# Tuning a minibinder against VirB7

The target was the type IV secretion system putative lipoprotein VirB7, from the Bacteroidota/Chlorobiota group.

Target sequence: MKRIIPAIFLMLLLTGCSRDLKAVYSNENGSPVKQGGAKPFTFEVYSELEIVKIRTYHWNDGKGSPAGDIILVGADGKERRRWNAEAKTGRNGVASAIWEAETGIILKPGRYSVKTSDDRTWSYNEASLGAGFTSIYTQK

Starting binder: QLNYRQRLRAAKKKGKPTTIRVYFEYFLSMMRQALEIKRSGGPPNPDFDFEEEMEDMFEDFLEFLQQ

Folding the sequences together gives this model.
């Protein structure tokens, strides 16, 4: 409680804090996660947008998941791009809980989905409506 | 899906009052989420940084208000 509510006040007190990437799409949240069958993450691009990183979450009951692929799919169901993800350690020390891809592509307006090569370890919950936890970044 | 960033992009096409309402809904949902986790006694997502997420979205909101 105290850490979450004071976050608004801390943001008012913390000046000069800056990051070089901005999440433009994300369904991640703080509620407990499940594994064993995440659905694709779907998003809409309204105007031309460069994306530079995609992150998927694979806590997998504290076991992590060896990095596989992150896949971008268009509205027609066809694979547009596929990246071999890099594994990253989660904030609480779980190796390979986070998959990241450096994407460096420009998306035209349209509907897209993200899939992973291992939906069984891709974290999700009711708040994400069963879609795997995904964050997509652009340059600030 | 909890894709508030997507909802914000759509709301900006409709105007400033609609967009402010979506930011407000986001901040309320984050506070409700924290309370629900506390009440349930269940473990939160160990890798979700509530403070960082709130900071990012609040900065985004302030930038929006300056437009």
């Amino acid at each position: 409680m105290k850490r979450i509510i004071p976050a608004i006040f801390l943001m008012l007190l913390l000046t000069g804090c800056s990051r070089d990437l901005k999440a433009v799409y994300s369904n991640e949240n703080g509620s407990p996660v499940k594994q064993g069958g995440a659905k694709p993450f779907t998003f809409e691009v309204y105007s031309e947008l460069e994306i530079v990183k995609i992150r998927t979450y694979h806590w997998n009951d504290g076991k992590g998941s060896p990095a596989g692929d992150i896949i971008l799919v268009g509205a027609d169901g066809k694979e547009r791009r596929r990246w071999n993800a890099e594994a990253k350690t989660g904030r609480n020390g779980v190796a390979s809980a986070i998959w990241e891809a450096e994407t460096g592509i420009i998306l035209k307006p349209g509907r897209y989905s993200v899939k992973t090569s291992d939906d069984r370890t891709w974290s999700y919950n009711e708040a994400s409506l069963g879609a795997g936890f995904t964050s997509i970044y652009t340059q600030k | 899906q909890l894709n508030y960033r997507q909802r914000l992009r759509a709301a900006k096409k409709k105007g400033k009052p609609t967009t402010i309402r979506v930011y407000f809904e986001y901040f309320l949902s984050m506070m409700r989420q924290a309370l629900e986790i506390k009440r349930s006694g269940g473990p939160p997502n160990p890798d979700f940084d509530f403070e960082e997420e709130m900071e990012d979205m609040f900065e985004d909101f302030l930038e929006f208000l300056q437009q």

All structures and binding effects below were predicted by computation, and none was measured in a lab.

## Round 1: D49->K

Within the binder, D49->K decreased predicted affinity. Loop residue D49 had formed a salt bridge with target R91, so lysine probably turned attraction into repulsion. The variant had no reliable pose to confirm this.

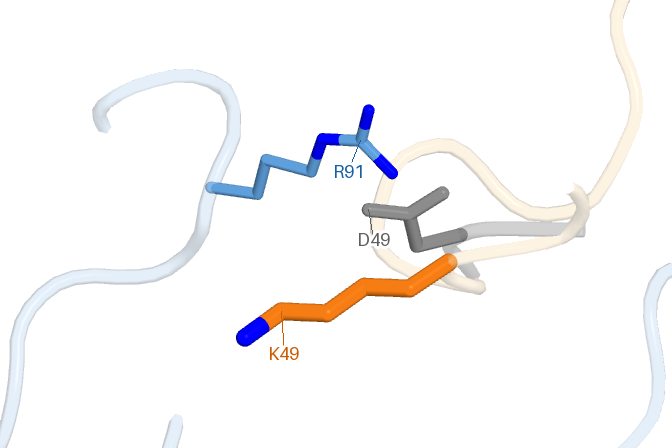
D49->K beside target R91, with the old side chain gray, the new one orange and the target blue. Here and below, any dashes link polar atoms that lie close in one sampled model; the text goes by what most predictions agree on, which may be fewer bonds.

## Round 2: L2->H, Q6->K, D47->Y

Modeled together, L2->H, Q6->K and D47->Y appeared to impair binding severely. Binder L2 had touched target A127, Q6 had hydrogen-bonded to the backbone of target E44, and D47 to target Y57 and the R91 and N92 backbone. Disrupting those bonds was a plausible cause, though the new pose was uncertain.

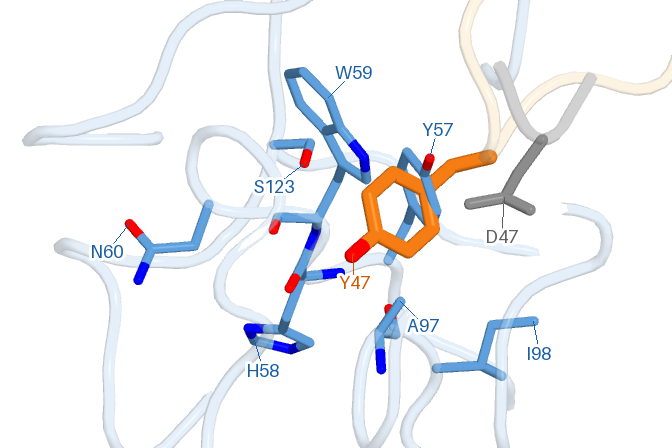
D47->Y overlaid on the earlier pose, near target Y57, W59 and A97.

## Round 3: N45->F

The complex bearing N45->F was likely far looser than with the starting design. Binder loop residue N45 had nestled against target G30 and V33, hydrogen-bonding to Y57 and the N29 and G30 backbone. No dependable pose emerged, but phenylalanine was probably too bulky there and could not replace the amide's bonds.

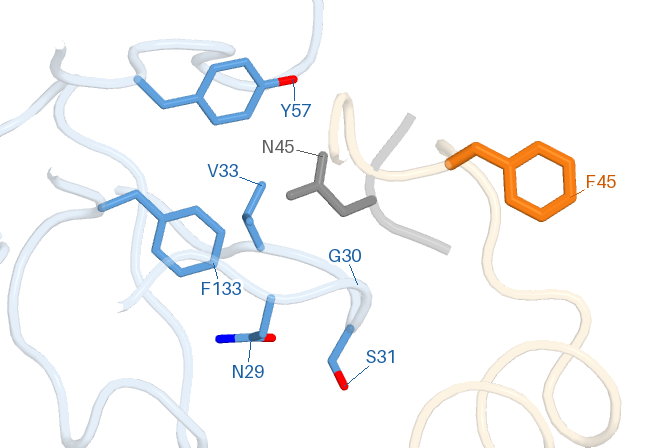
N45->F among target N29, G30, V33 and Y57.

## Round 4: Q6->A, R9->E, F48->Y

The replacements Q6->A, R9->E and F48->Y sharply lowered computed affinity. On binder helix 1, Q6 and R9 had both leaned on target Y25, while loop residue F48 had covered target E28 through G30. With two patches altered and no trustworthy pose, the blame could not be divided.

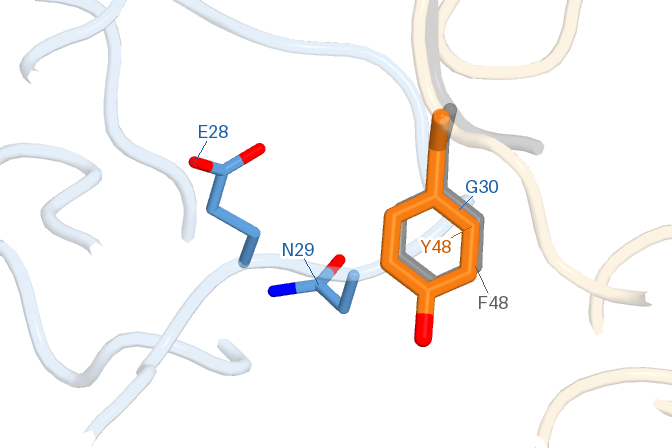
F48->Y beside target E28, N29 and G30.

## Round 5: L2->F, E59->D, D60->W

This round modeled L2->F, E59->D and D60->W, which appeared to weaken binding greatly. Binder L2 had met target A127, and E59 and D60 on helix 3 had paired with target K140 and K22. Shortening one acid and removing the other may have cost those salt bridges, although the placement was unresolved.

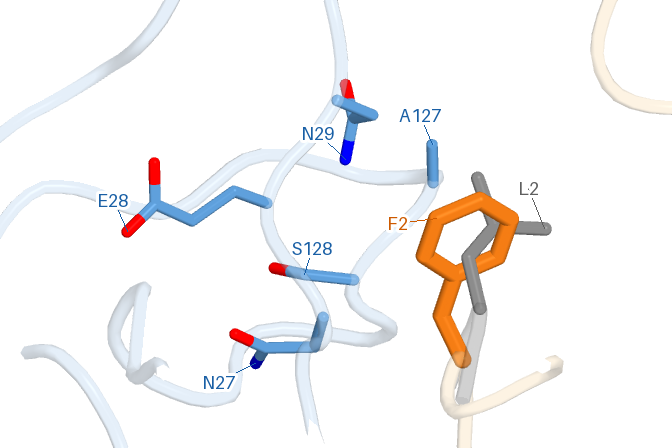
L2->F near target N29, A127 and S128.

## Round 6: R5->M, I37->V, E52->K

With R5->M, I37->V and E52->K, the modeled complex was likely looser. Binder R5 had hydrogen-bonded to the target's A23 backbone, I37 had touched target G30, and E52 had paired with target R19. The new pose was unclear, but methionine could not donate that bond, and lysine reversed the charge.

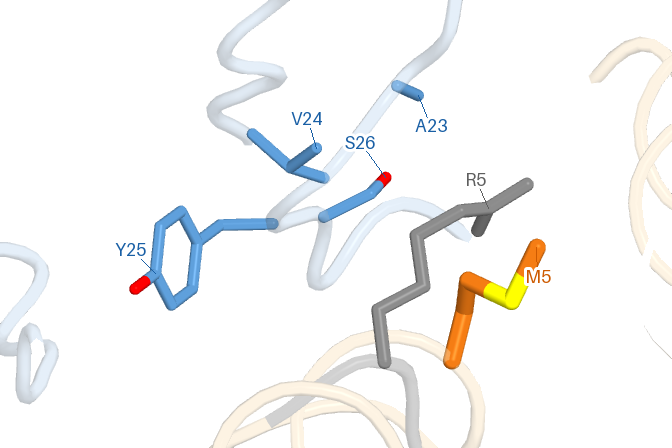
R5->M overlaid on the earlier pose, along target A23 through S26.

## Round 7: R9->Y, Q33->E, F48->Y

Together, R9->Y, Q33->E and F48->Y reduced expected affinity. Binder R9 had hydrogen-bonded to target Y25, and Q33 on helix 2 to the backbone of target G30, which binder F48 also touched. Glutamate lacks glutamine's donor group, a possible cause that the unreliable pose left untested.

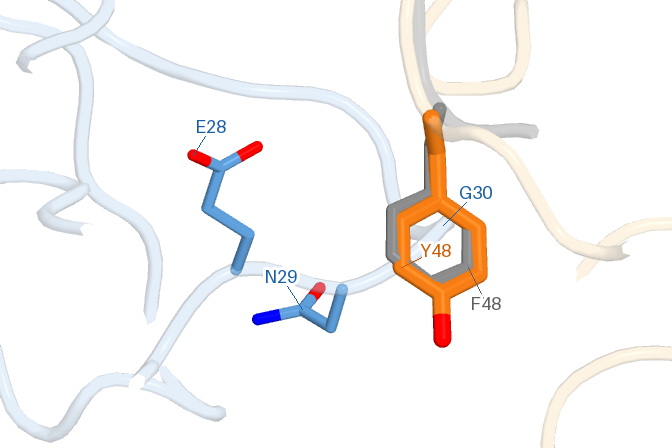
F48->Y with target E28, N29 and G30.

## Round 8: K13->L

Modeled alone, K13->L appeared to impair binding. K13 on binder helix 1 had rested against target Y46. Leucine often suits an aromatic neighbor, yet this variant found no convincing pose, and the contacts did not explain why.

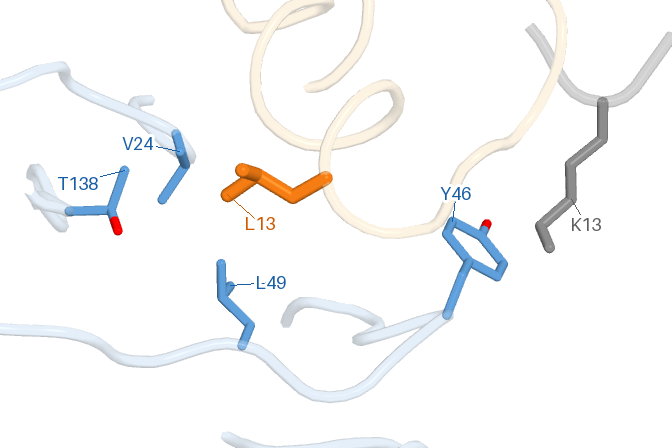
K13->L overlaid on the earlier pose, near target V24, Y46 and L49.

## Round 9: D47->Y

The complex carrying only D47->Y was predicted to be looser. The binder's compact carboxylate had accepted hydrogen bonds from target Y57 and the R91 and N92 backbone, which a large phenol probably could not reproduce. Its placement was uncertain. The milder loss than in round 2 suggested that the other replacements there had added harm.

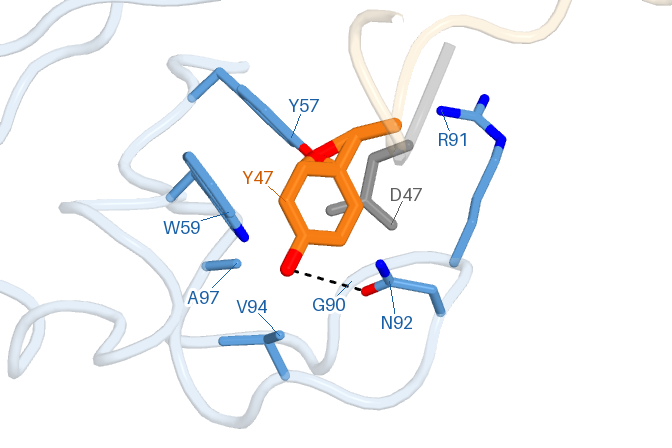
D47->Y among target Y57, G90, R91 and N92.

## Round 10: P46->V, D49->N, E55->Y

The replacements P46->V, D49->N and E55->Y greatly decreased predicted affinity, so the start remained the best design so far. Binder P46 had sat against target W59 and N92, while D49 and E55 had paired with target R91 and R19. Lost loop rigidity or lost charge could have mattered, but no clear pose distinguished them.

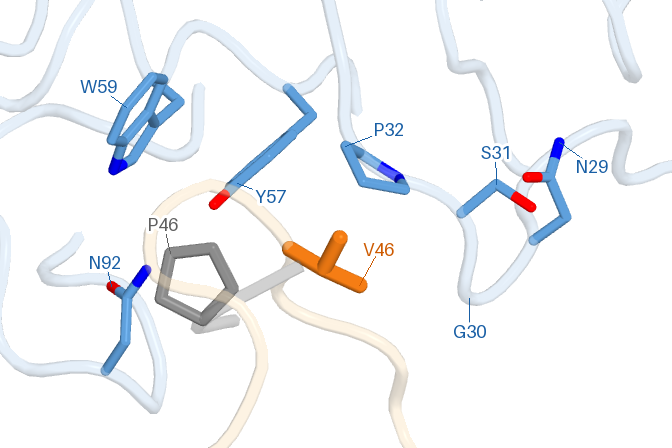
P46->V near target Y57, W59 and N92.

## Round 11: K13->Q, G42->A, E51->D

Modeled as a set, K13->Q, G42->A and E51->D appeared to enhance binding, and all were carried forward. Binder Q13 gave up steady contact with target Y46, loop residue A42 grazed target P32, and position 51 on helix 3 still made no lasting contact.

Elsewhere, binder E52 gained a salt bridge to target R91, D49 stopped resting against that arginine, and N45 lost its bond to target Y57. These mixed changes did not single out a cause.

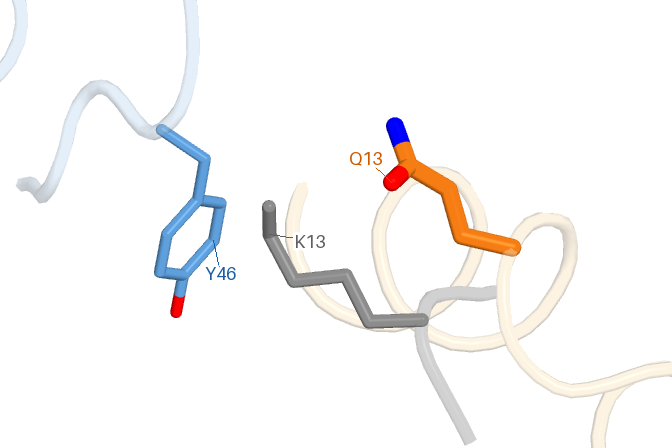
K13->Q beside target Y46.

## Round 12: A10->V

The modeled complex with A10->V was likely looser than with the best design so far. Valine on helix 1 still touched target Y46, but binder Q6 and R9 lost their hydrogen bonds to target E44 and Y25. The branched side chain probably nudged the helix, outweighing closer contact between binder A42 and target P32.

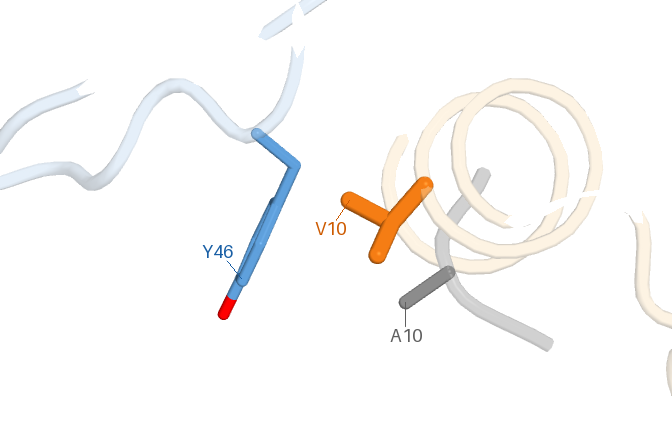
A10->V beside target Y46.

## Round 13: I37->L

Within the binder, I37->L increased computed affinity and was kept. Isoleucine on helix 2 had only skimmed target G30, S31 and P32, whereas leucine settled against P32. Moving the branch farther from the backbone apparently gave a better fit to the proline ring.

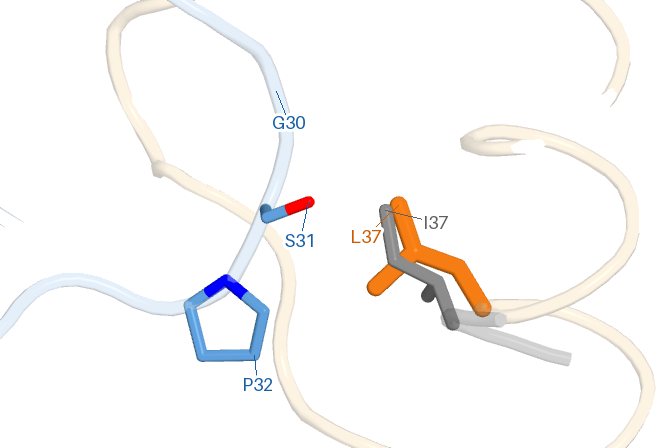
I37->L beside target G30, S31 and P32.

## Round 14: Y4->I, A42->S, E52->K

This round modeled Y4->I, A42->S and E52->K, which appeared to impair binding badly. Binder positions 4 and 42 still only brushed target S26 and P32, while K52 lost the salt bridge to target R91. Charge reversal was the likeliest cause, though it was not isolated. New hydrogen bonds from binder L2 and N45 did not compensate.

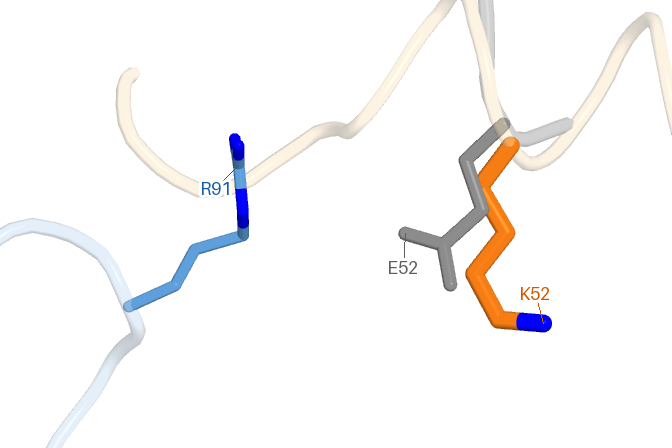
E52->K near target R91.

## Round 15: A42->W

The complex bearing A42->W was predicted to be much looser. Tryptophan made fuller contact with target P32, but binder L37 lost its own hold there. Binder N45 and D47 also lost packing against target V33 and R91, although N45 regained its bond to Y57. The large ring seemed to crowd out its neighbors.

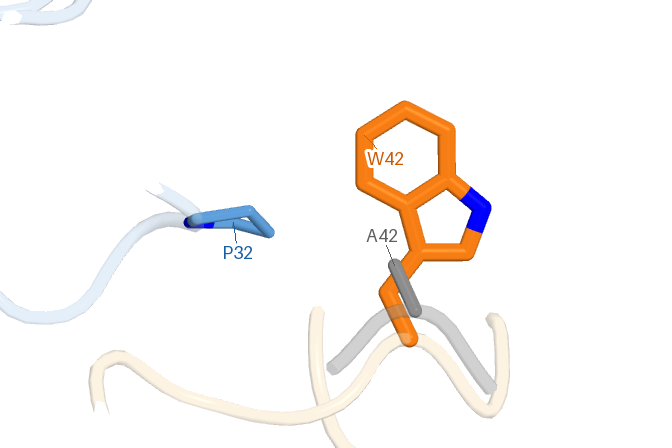
A42->W beside target P32.

## Round 16: R5->E

The R5->E replacement cut predicted affinity steeply. Arginine had stretched along the target strand from A23 to Y25, bonding to the A23 backbone. Glutamate, shorter and unable to donate that bond, held no steady contact. The pose shifted and binder N3 lost target S26 and F41, suggesting that R5 had anchored this end.

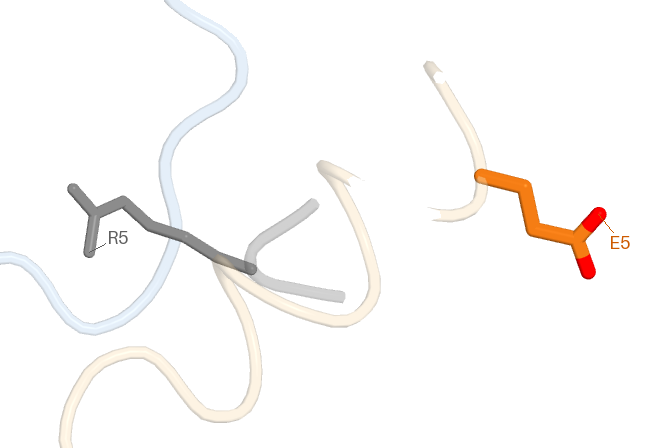
R5->E with the old binder overlaid on the new pose and no target residue close enough to draw.

## Round 17: Q6->D, D47->N, F50->I

Modeled jointly, Q6->D, D47->N and F50->I appeared to damage binding heavily. Binder Q6 had reached target Y25, E44 and Y46, D47 had bonded to the target's R91 loop, and F50 had touched target G30. Shorter reach, lost charge or the missing ring could each have contributed, and no credible pose settled it.

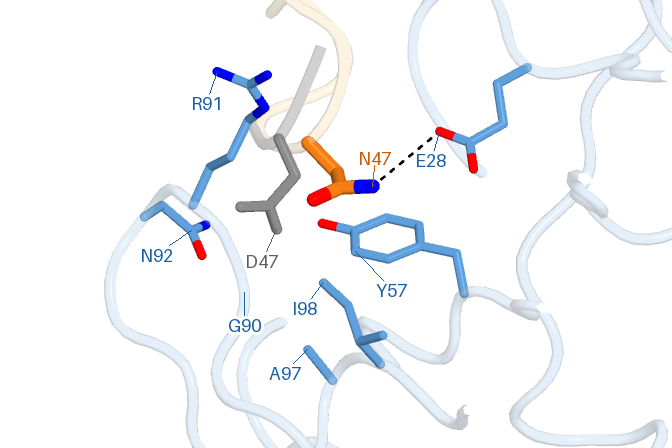
D47->N among target Y57, G90, R91 and N92.

## Round 18: Q6->P

With Q6->P, the computed complex was likely looser. Proline lost glutamine's contacts with target Y25, E44 and Y46 and may have distorted helix 1. Binder N3 and R5 lost their bonds to the target backbone. Binder R9 and Q13 found new ones, but R9 also came near the like-charged target K22.

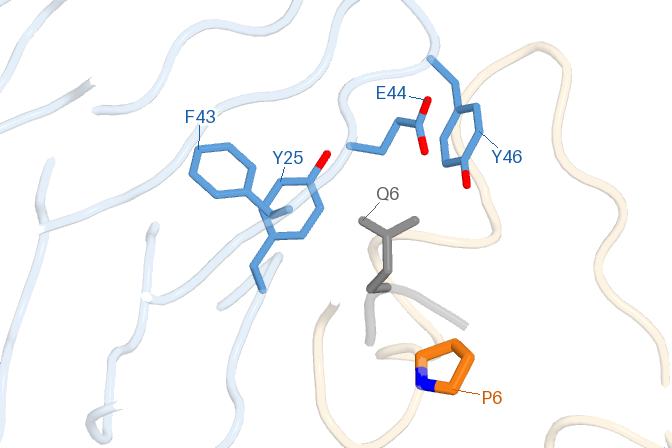
Q6->P near target Y25, F43, E44 and Y46.

## Round 19: R9->Q

Within the binder, R9->Q increased predicted affinity and was kept. Glutamine preserved the packing against target Y25 and Y46 and exchanged a hydrogen bond to Y25 for one to the V24 backbone. A shorter, neutral amide plausibly suited this strand better.

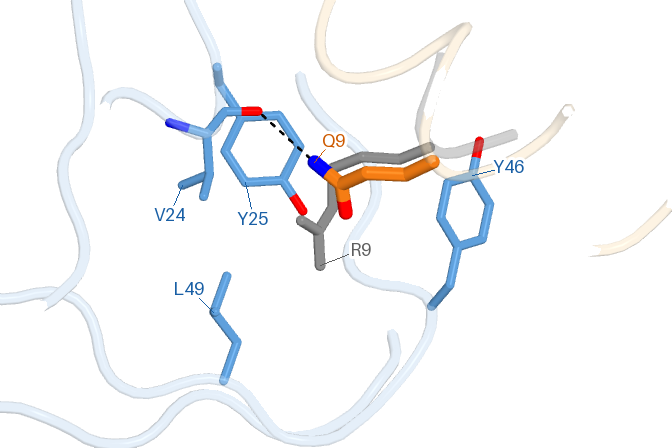
R9->Q beside target V24, Y25 and Y46.

## The final design

The best design overall came from round 19 and carried R9->Q, K13->Q, I37->L, G42->A and E51->D. It was predicted to bind far better than the start, with a confidently modeled interface.

Final binder: QLNYRQRLQAAKQKGKPTTIRVYFEYFLSMMRQALELKRSGAPPNPDFDFDEEMEDMFEDFLEFLQQ

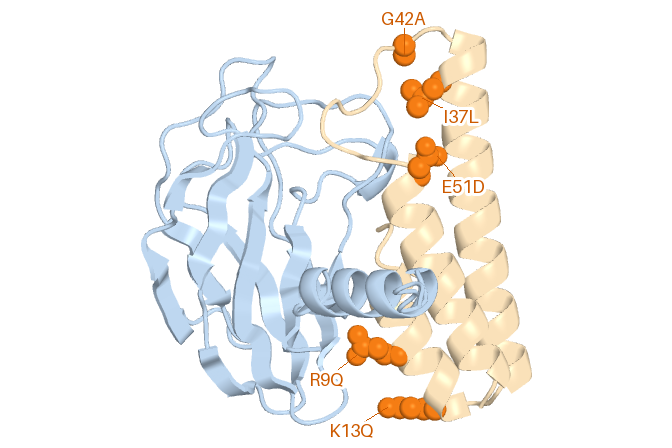
The final complex, with the target pale blue, the binder pale orange and the changed side chains as orange spheres.

## What this target wants from a binder

Along the target strands bearing Y25 and Y46, the predictions favored binder side chains that both packed and offered hydrogen bonds: arginine at 5 and glutamine at 6 and 9, with a small alanine at 10.

Between the target's G30 and R91 loops, they favored the binder's compact, polar N45 and D47. Binder P46, F48 and F50 packed nearby, but were never changed alone. Leucine at 37 suited target P32, with a small residue at 42. Acids at binder 52 and 60 paired with target R91 and K22, though their support came only from combined replacements.

The predictions argued against aromatics at binder 45 and 47, tryptophan at 42, valine at 10, leucine at 13, proline at 6, and charge reversal at 5, 49 and probably 52.